Side-chain substitutions in a minibinder against a Paenibacillus DUF3006 protein

The target was a DUF3006 domain-containing protein from Paenibacillus.

Target sequence: MKGIVDRIEGKYYVIEIAGVMTDVPRSQVAAGVKAGHAVEQQKGIWVTDAAATKERESRIKRLMKDVWAD

Starting binder: SKWKKLKEQVERKKPIIDELDELATGSHKPQVEALRKQLAEIDELVSEKFAAGDTDEKDIKRVRRLYKAFLRDLTKLKKRMLN

Modelled complex:
Amino acid sequence: MKGIVDRIEGKYYVIEIAGVMTDVPRSQVAAGVKAGHAVEQQKGIWVTDAAATKERESRIKRLMKDVWAD
Amino acid sequence: SKWKKLKEQVERKKPIIDELDELATGSHKPQVEALRKQLAEIDELVSEKFAAGDTDEKDIKRVRRLYKAFLRDLTKLKKRMLN
């Protein structure tokens, strides 16, 4: 199961899964997972998908270069 | 021709807004929609003034101010999405 971390609120990570915002207890999230990370659930634990996260960050960064390319 | 330059700038931003919408999570979706509305309002003004042959520097200055505000808000959203 795949998702994107929207934000971290106290005891919960708020993860968007298939367009639905889901509160996930911190105990079900691996260390190092941060807001903006693409994540995948592996044996009940949400883990950062490093490749997908890097791709997402690169797309966002590239968009900002295009904003100022005027 | 100043309106033509602004129109070209606006057109280049439309696909950027579309891609931000794809990338935005639920908490950022309203901000993307606000940006889309801002850009659409600027687009309408630029198109109207260009069609009218408007050369009034006050009109150009006003619309450029709106465009700069749009660019500022776009930059703020990108920073939030990377945090």

All structures and binding effects here were computed rather than measured, and may be mistaken.

G26→L + L71→K ranked better than the starting design and became the reference, the design on which further substitutions were made. In binder helix 2, glycine had only grazed the target, whereas L26 lay against target M21 and made a backbone hydrogen bond to target E16. In helix 3, position 71 shifted from target W68 to V67. Covering the nonpolar methionine may have outweighed contacts lost elsewhere with target D6 and V67, though neither substitution was tested alone.

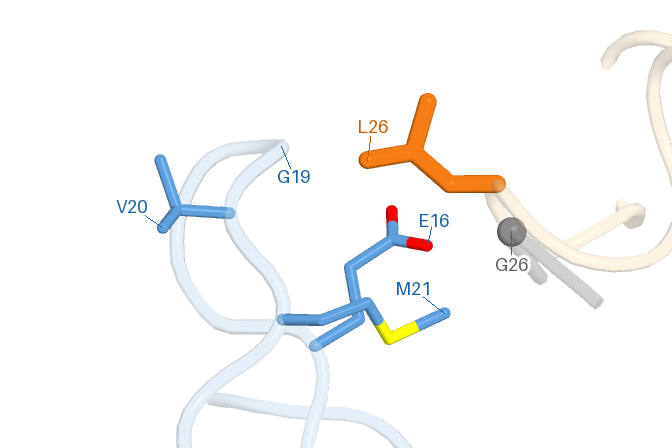
G26→L near target E16 and M21, with the old side chain gray, the new one orange and target residues blue. Only one of the repeated predictions is pictured each time, with dashes for its possible hydrogen bonds; only those that persist from model to model count as bonds in the text.

K78→R + L82→M ranked about level with the reference and was not kept. Arginine retained the contact with target M64 and added I60, while methionine held target E57 and I60 but lost K61. Both preserved the chemical character of their helix 3 positions, which probably explained the tie.

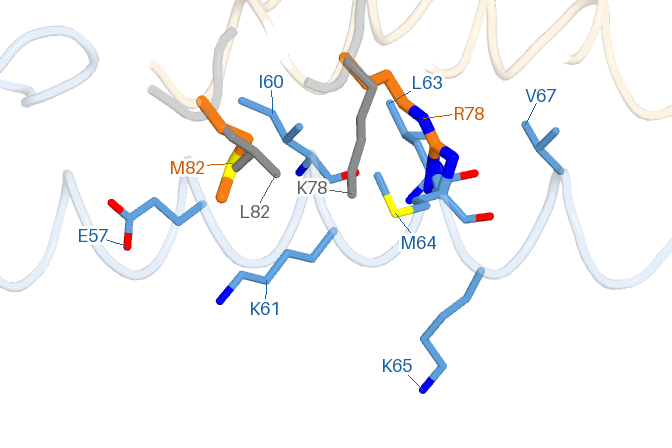
K78→R + L82→M beside target E57, I60, K61 and M64.

R12→P + L82→I was a far poorer predicted binder and was discarded. Binder R12 had formed a salt bridge with target D70, and L82 had rested on target E57, I60 and K61. The variant could not be placed reliably, so its contacts were unknown. Proline lacks the backbone hydrogen bond donor that a helix needs and may have disrupted helix 1, although isoleucine could also have contributed.

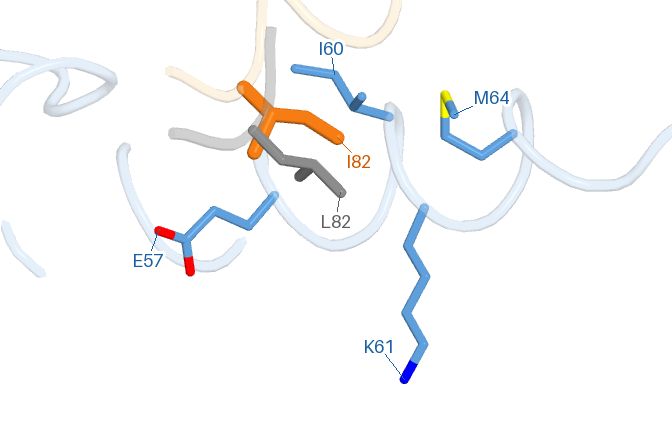
L82→I beside target E57, I60, K61 and M64.

I16→Y + E22→W ranked lower, leaving the reference in place. In helix 1, tyrosine kept isoleucine's contacts with target L63 and D66 and added a hydrogen bond to D66. Tryptophan replaced a salt bridge to target R59 with simple packing, and binder Q9 lost target D70. The new hydrogen bond perhaps could not repay the missing charge pair.

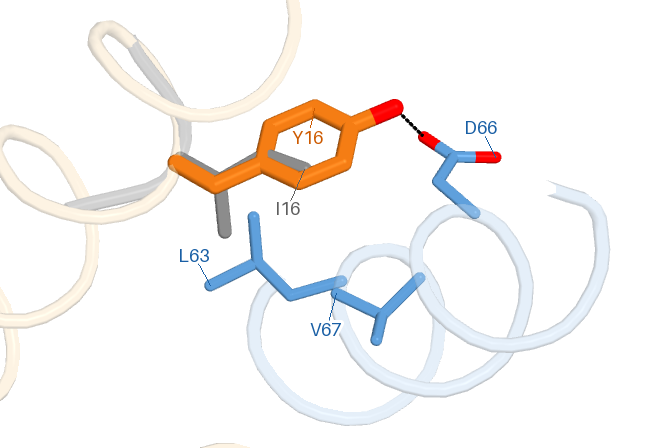
I16→Y beside target L63, D66 and V67.

L20→E + L23→D was far inferior by the score and was dropped. These helix 1 leucines had covered target L63, R59 and I60, and no dependable binding arrangement emerged without them. Acids might seem suited to the nearby target arginines, but burying charges against leucine and isoleucine probably cost too much.

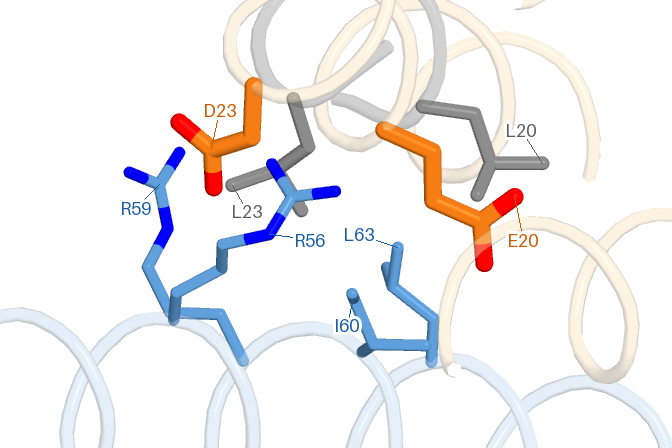
L20→E + L23→D laid onto the earlier design's pose, with target R56, R59, I60 and L63.

T75→V + A78's forerunner, K78→A, gave a far better predicted binder, which became the reference. In helix 3, threonine had scarcely reached target M64 and W68, while valine packed against both. Alanine maintained lysine's contact with target M64. Valine has a methyl where threonine has a hydroxyl, and alanine removes a long charged chain, so together they plausibly fitted this nonpolar surface more closely. Binder K71 also gained a salt bridge to target D70.

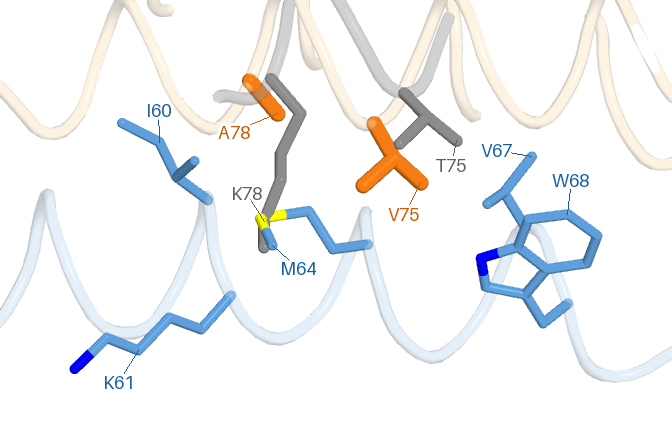
T75→V + K78→A facing target I60, M64, V67 and W68.

With K68→F + N83→Q, the ranking hardly moved and the reference stayed. Phenylalanine reached target W68, where lysine had made no lasting contact, and glutamine at the binder's tail settled against target A35, which asparagine had only brushed. These added contacts may have been too peripheral to matter.

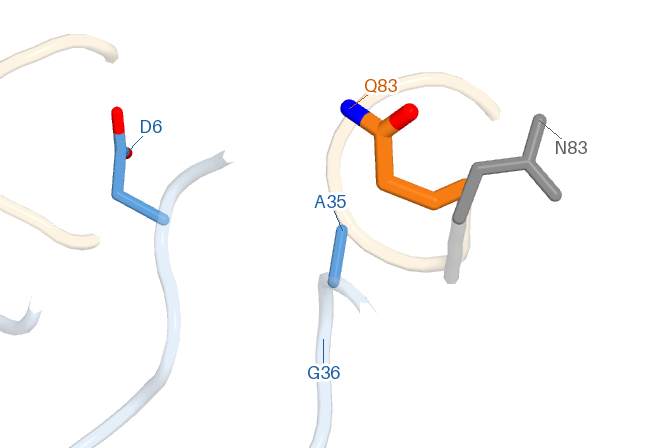
N83→Q near target D6, A35 and G36.

S27→G + Y67→R was comparable by the score and was not adopted. Glycine used its backbone to replace serine's hydrogen bond to target D6. Arginine largely gave up tyrosine's hold on target D70, but binder R12 gained a salt bridge there, while binder K71 traded its own for a hydrogen bond to the D70 backbone. The exchanges apparently balanced.

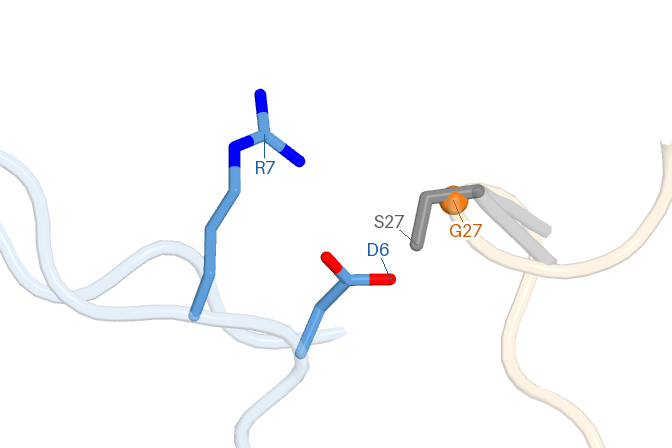
S27→G beside target D6 and R7.

R72→A + K79→N ranked about the same, so the reference stood. Alanine lost most of arginine's contact with target W68, and asparagine touched target M64 as lysine had. Neither long, basic side chain seemed essential to helix 3.

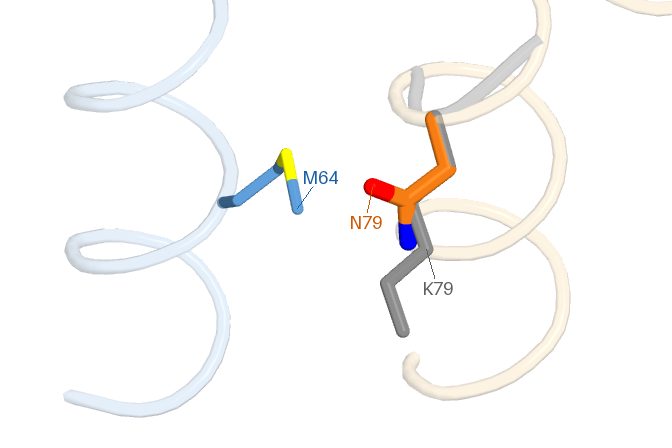
K79→N beside target M64.

Y67→T + K68→W gave a similar predicted binder and was set aside. Threonine lost tyrosine's hydrogen bond and packing with target D70, while the new binder tryptophan met the target's own W68. Either the effects cancelled or both were small.

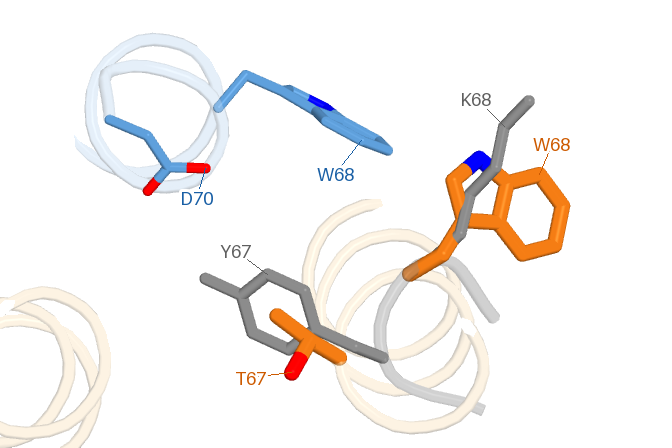
Y67→T + K68→W near target W68 and D70.

M81→R + L82→F ranked worse and was rejected. Near the end of helix 3, methionine had lain on target I60, whereas arginine sat close to the positively charged target R56. Phenylalanine touched target R56 and I60 in place of leucine's E57, I60 and K61. Exchanging nonpolar packing for charge repulsion was a likely cost, though the larger ring could have shared the blame.

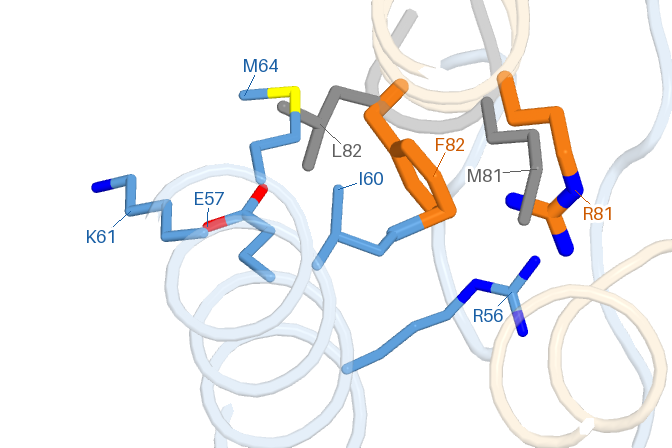
M81→R + L82→F beside target R56, E57, I60 and K61.

L26→M + K71→L was inferior by the score and was not carried forward. Methionine kept the backbone hydrogen bond to target E16 but leaned on that residue instead of target M21. Leucine still touched target V67 and W68 but could not form the salt bridge to D70. Binder L23 also lost target I60. Any of these losses might have outweighed the contacts gained elsewhere.

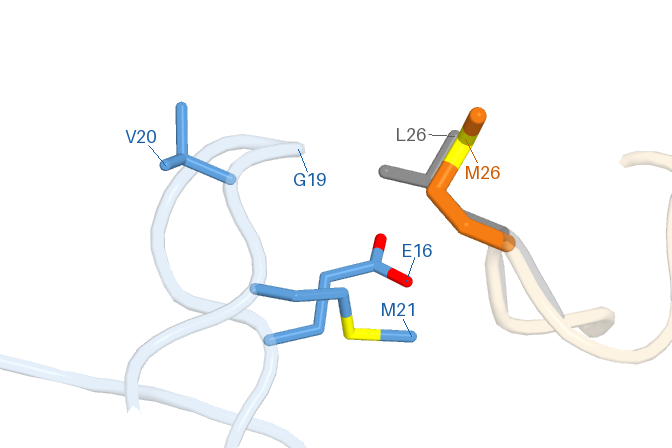
L26→M near target E16 and M21.

L23→K + T25→L ranked far lower, and the reference was unchanged. Lysine retained leucine's contacts with target R56, R59 and I60, but brought a positive charge near those arginines. In the binder loop, L25 touched target D6 and G36, giving up threonine's hydrogen bond to D6 and its packing on target I4 and E16. Binder I16 also lost target L63 and V67, suggesting that helix 1 had shifted.

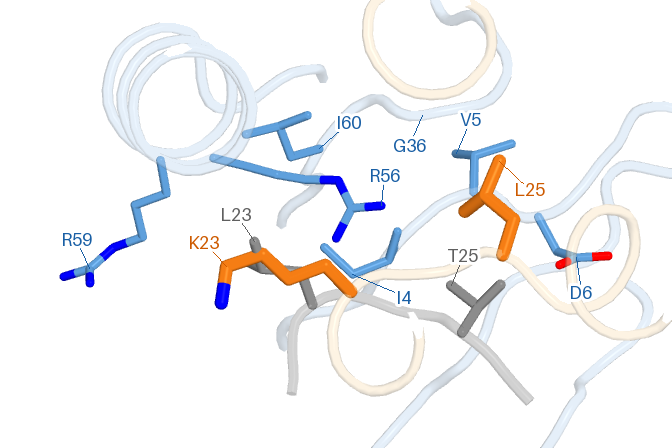
L23→K + T25→L among target I4, D6, G36, R56, R59 and I60.

E19→Y + L23→Y made a poorer predicted binder and was not kept. Binder Y23 preserved leucine's contacts and added packing on target R56. Binder Y19 still touched target L63 but lost the salt bridge to target R59, as did binder E22. Extra aromatic surface seemed a weak replacement for those charge pairs.

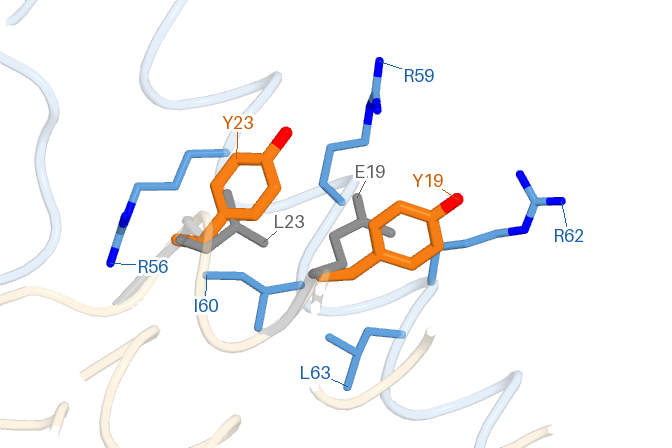
E19→Y + L23→Y facing target R56, R59, I60 and L63.

Y67→K + K79→R roughly tied with the reference, which remained. The new side chains barely reached target D70 and M64, both contacted by their predecessors. Binder R12 again took up a salt bridge to target D70 as binder K71 moved to that residue's backbone, suggesting interchangeable partners for this acid.

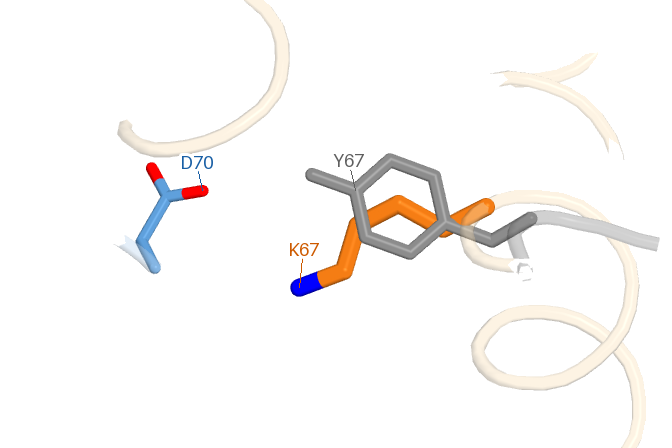
Y67→K beside target D70.

Y67→H + K71→V was about equal by the score and was not retained. Histidine lost tyrosine's hydrogen bond to target D70, and valine lost lysine's salt bridge to it while still packing on target V67 and W68. Those polar links therefore looked dispensable, hinting that position 26 had mattered more than 71 when the two changed together.

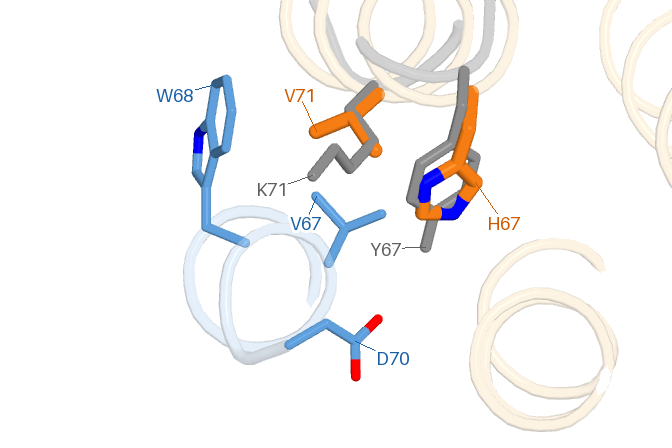
Y67→H + K71→V near target V67, W68 and D70.

L23→R + L74→R ranked far worse and was discarded. Binder R23 kept leucine's contacts but placed its charge beside target R59. Binder R74 exchanged packing on target V67 for hydrogen bonds to the backbone of target L63 and M64, and binder K13 and I16 lost V67 too. Large charged groups probably disturbed the nonpolar center of the interface.

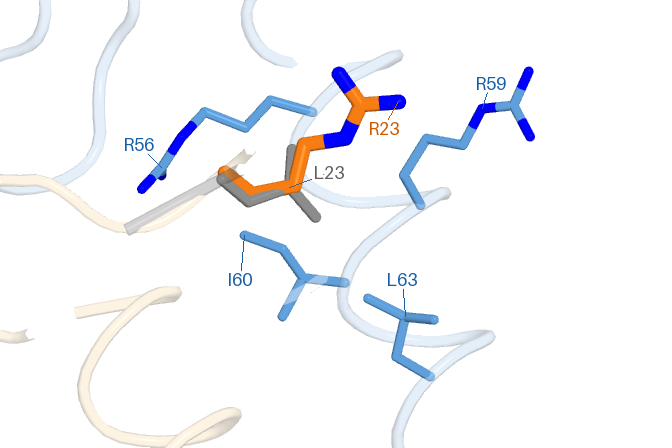
L23→R beside target R56, R59, I60 and L63.

The best design overall carried G26→L + L71→K + T75→V + K78→A. It ranked far higher than the start, and its interface was predicted with confidence.

Final binder: SKWKKLKEQVERKKPIIDELDELATLSHKPQVEALRKQLAEIDELVSEKFAAGDTDEKDIKRVRRLYKAFKRDLVKLAKRMLN

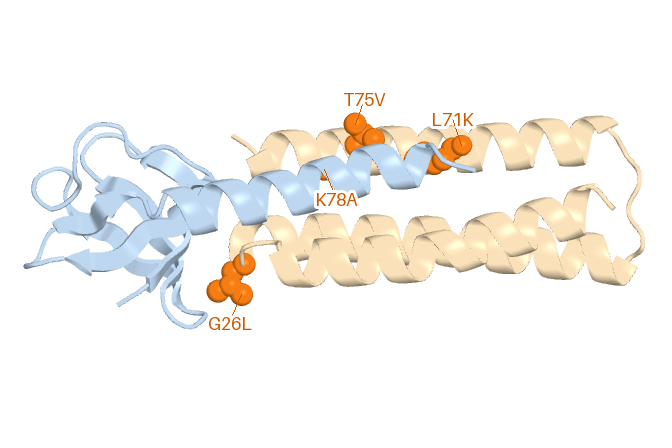
The final complex, with the target pale blue, the binder pale orange and side chains that differ from the start as orange spheres.

The predictions favored a nonpolar binder face against the target helix bearing I60, L63, M64, V67 and W68. Binder I16, L20, L23, L74, M81 and L82 supplied aliphatic or methionine side chains, and the compact pair V75 and A78 brought the largest gain. Around this center, the favored design placed acidic E19 and E22 against target R59, the T25 hydroxyl near target D6, and L26 on target M21. Binder positions 67, 68, 72, 79 and 83 tolerated change, and position 71 accepted valine as well as lysine.

Because substitutions came in pairs, individual preferences remained inferences. The predictions disfavored variants with charges at binder positions 20, 23, 74 or 81, aromatic rings in place of the acids at 19 or 22, leucine at 25, or proline within helix 1.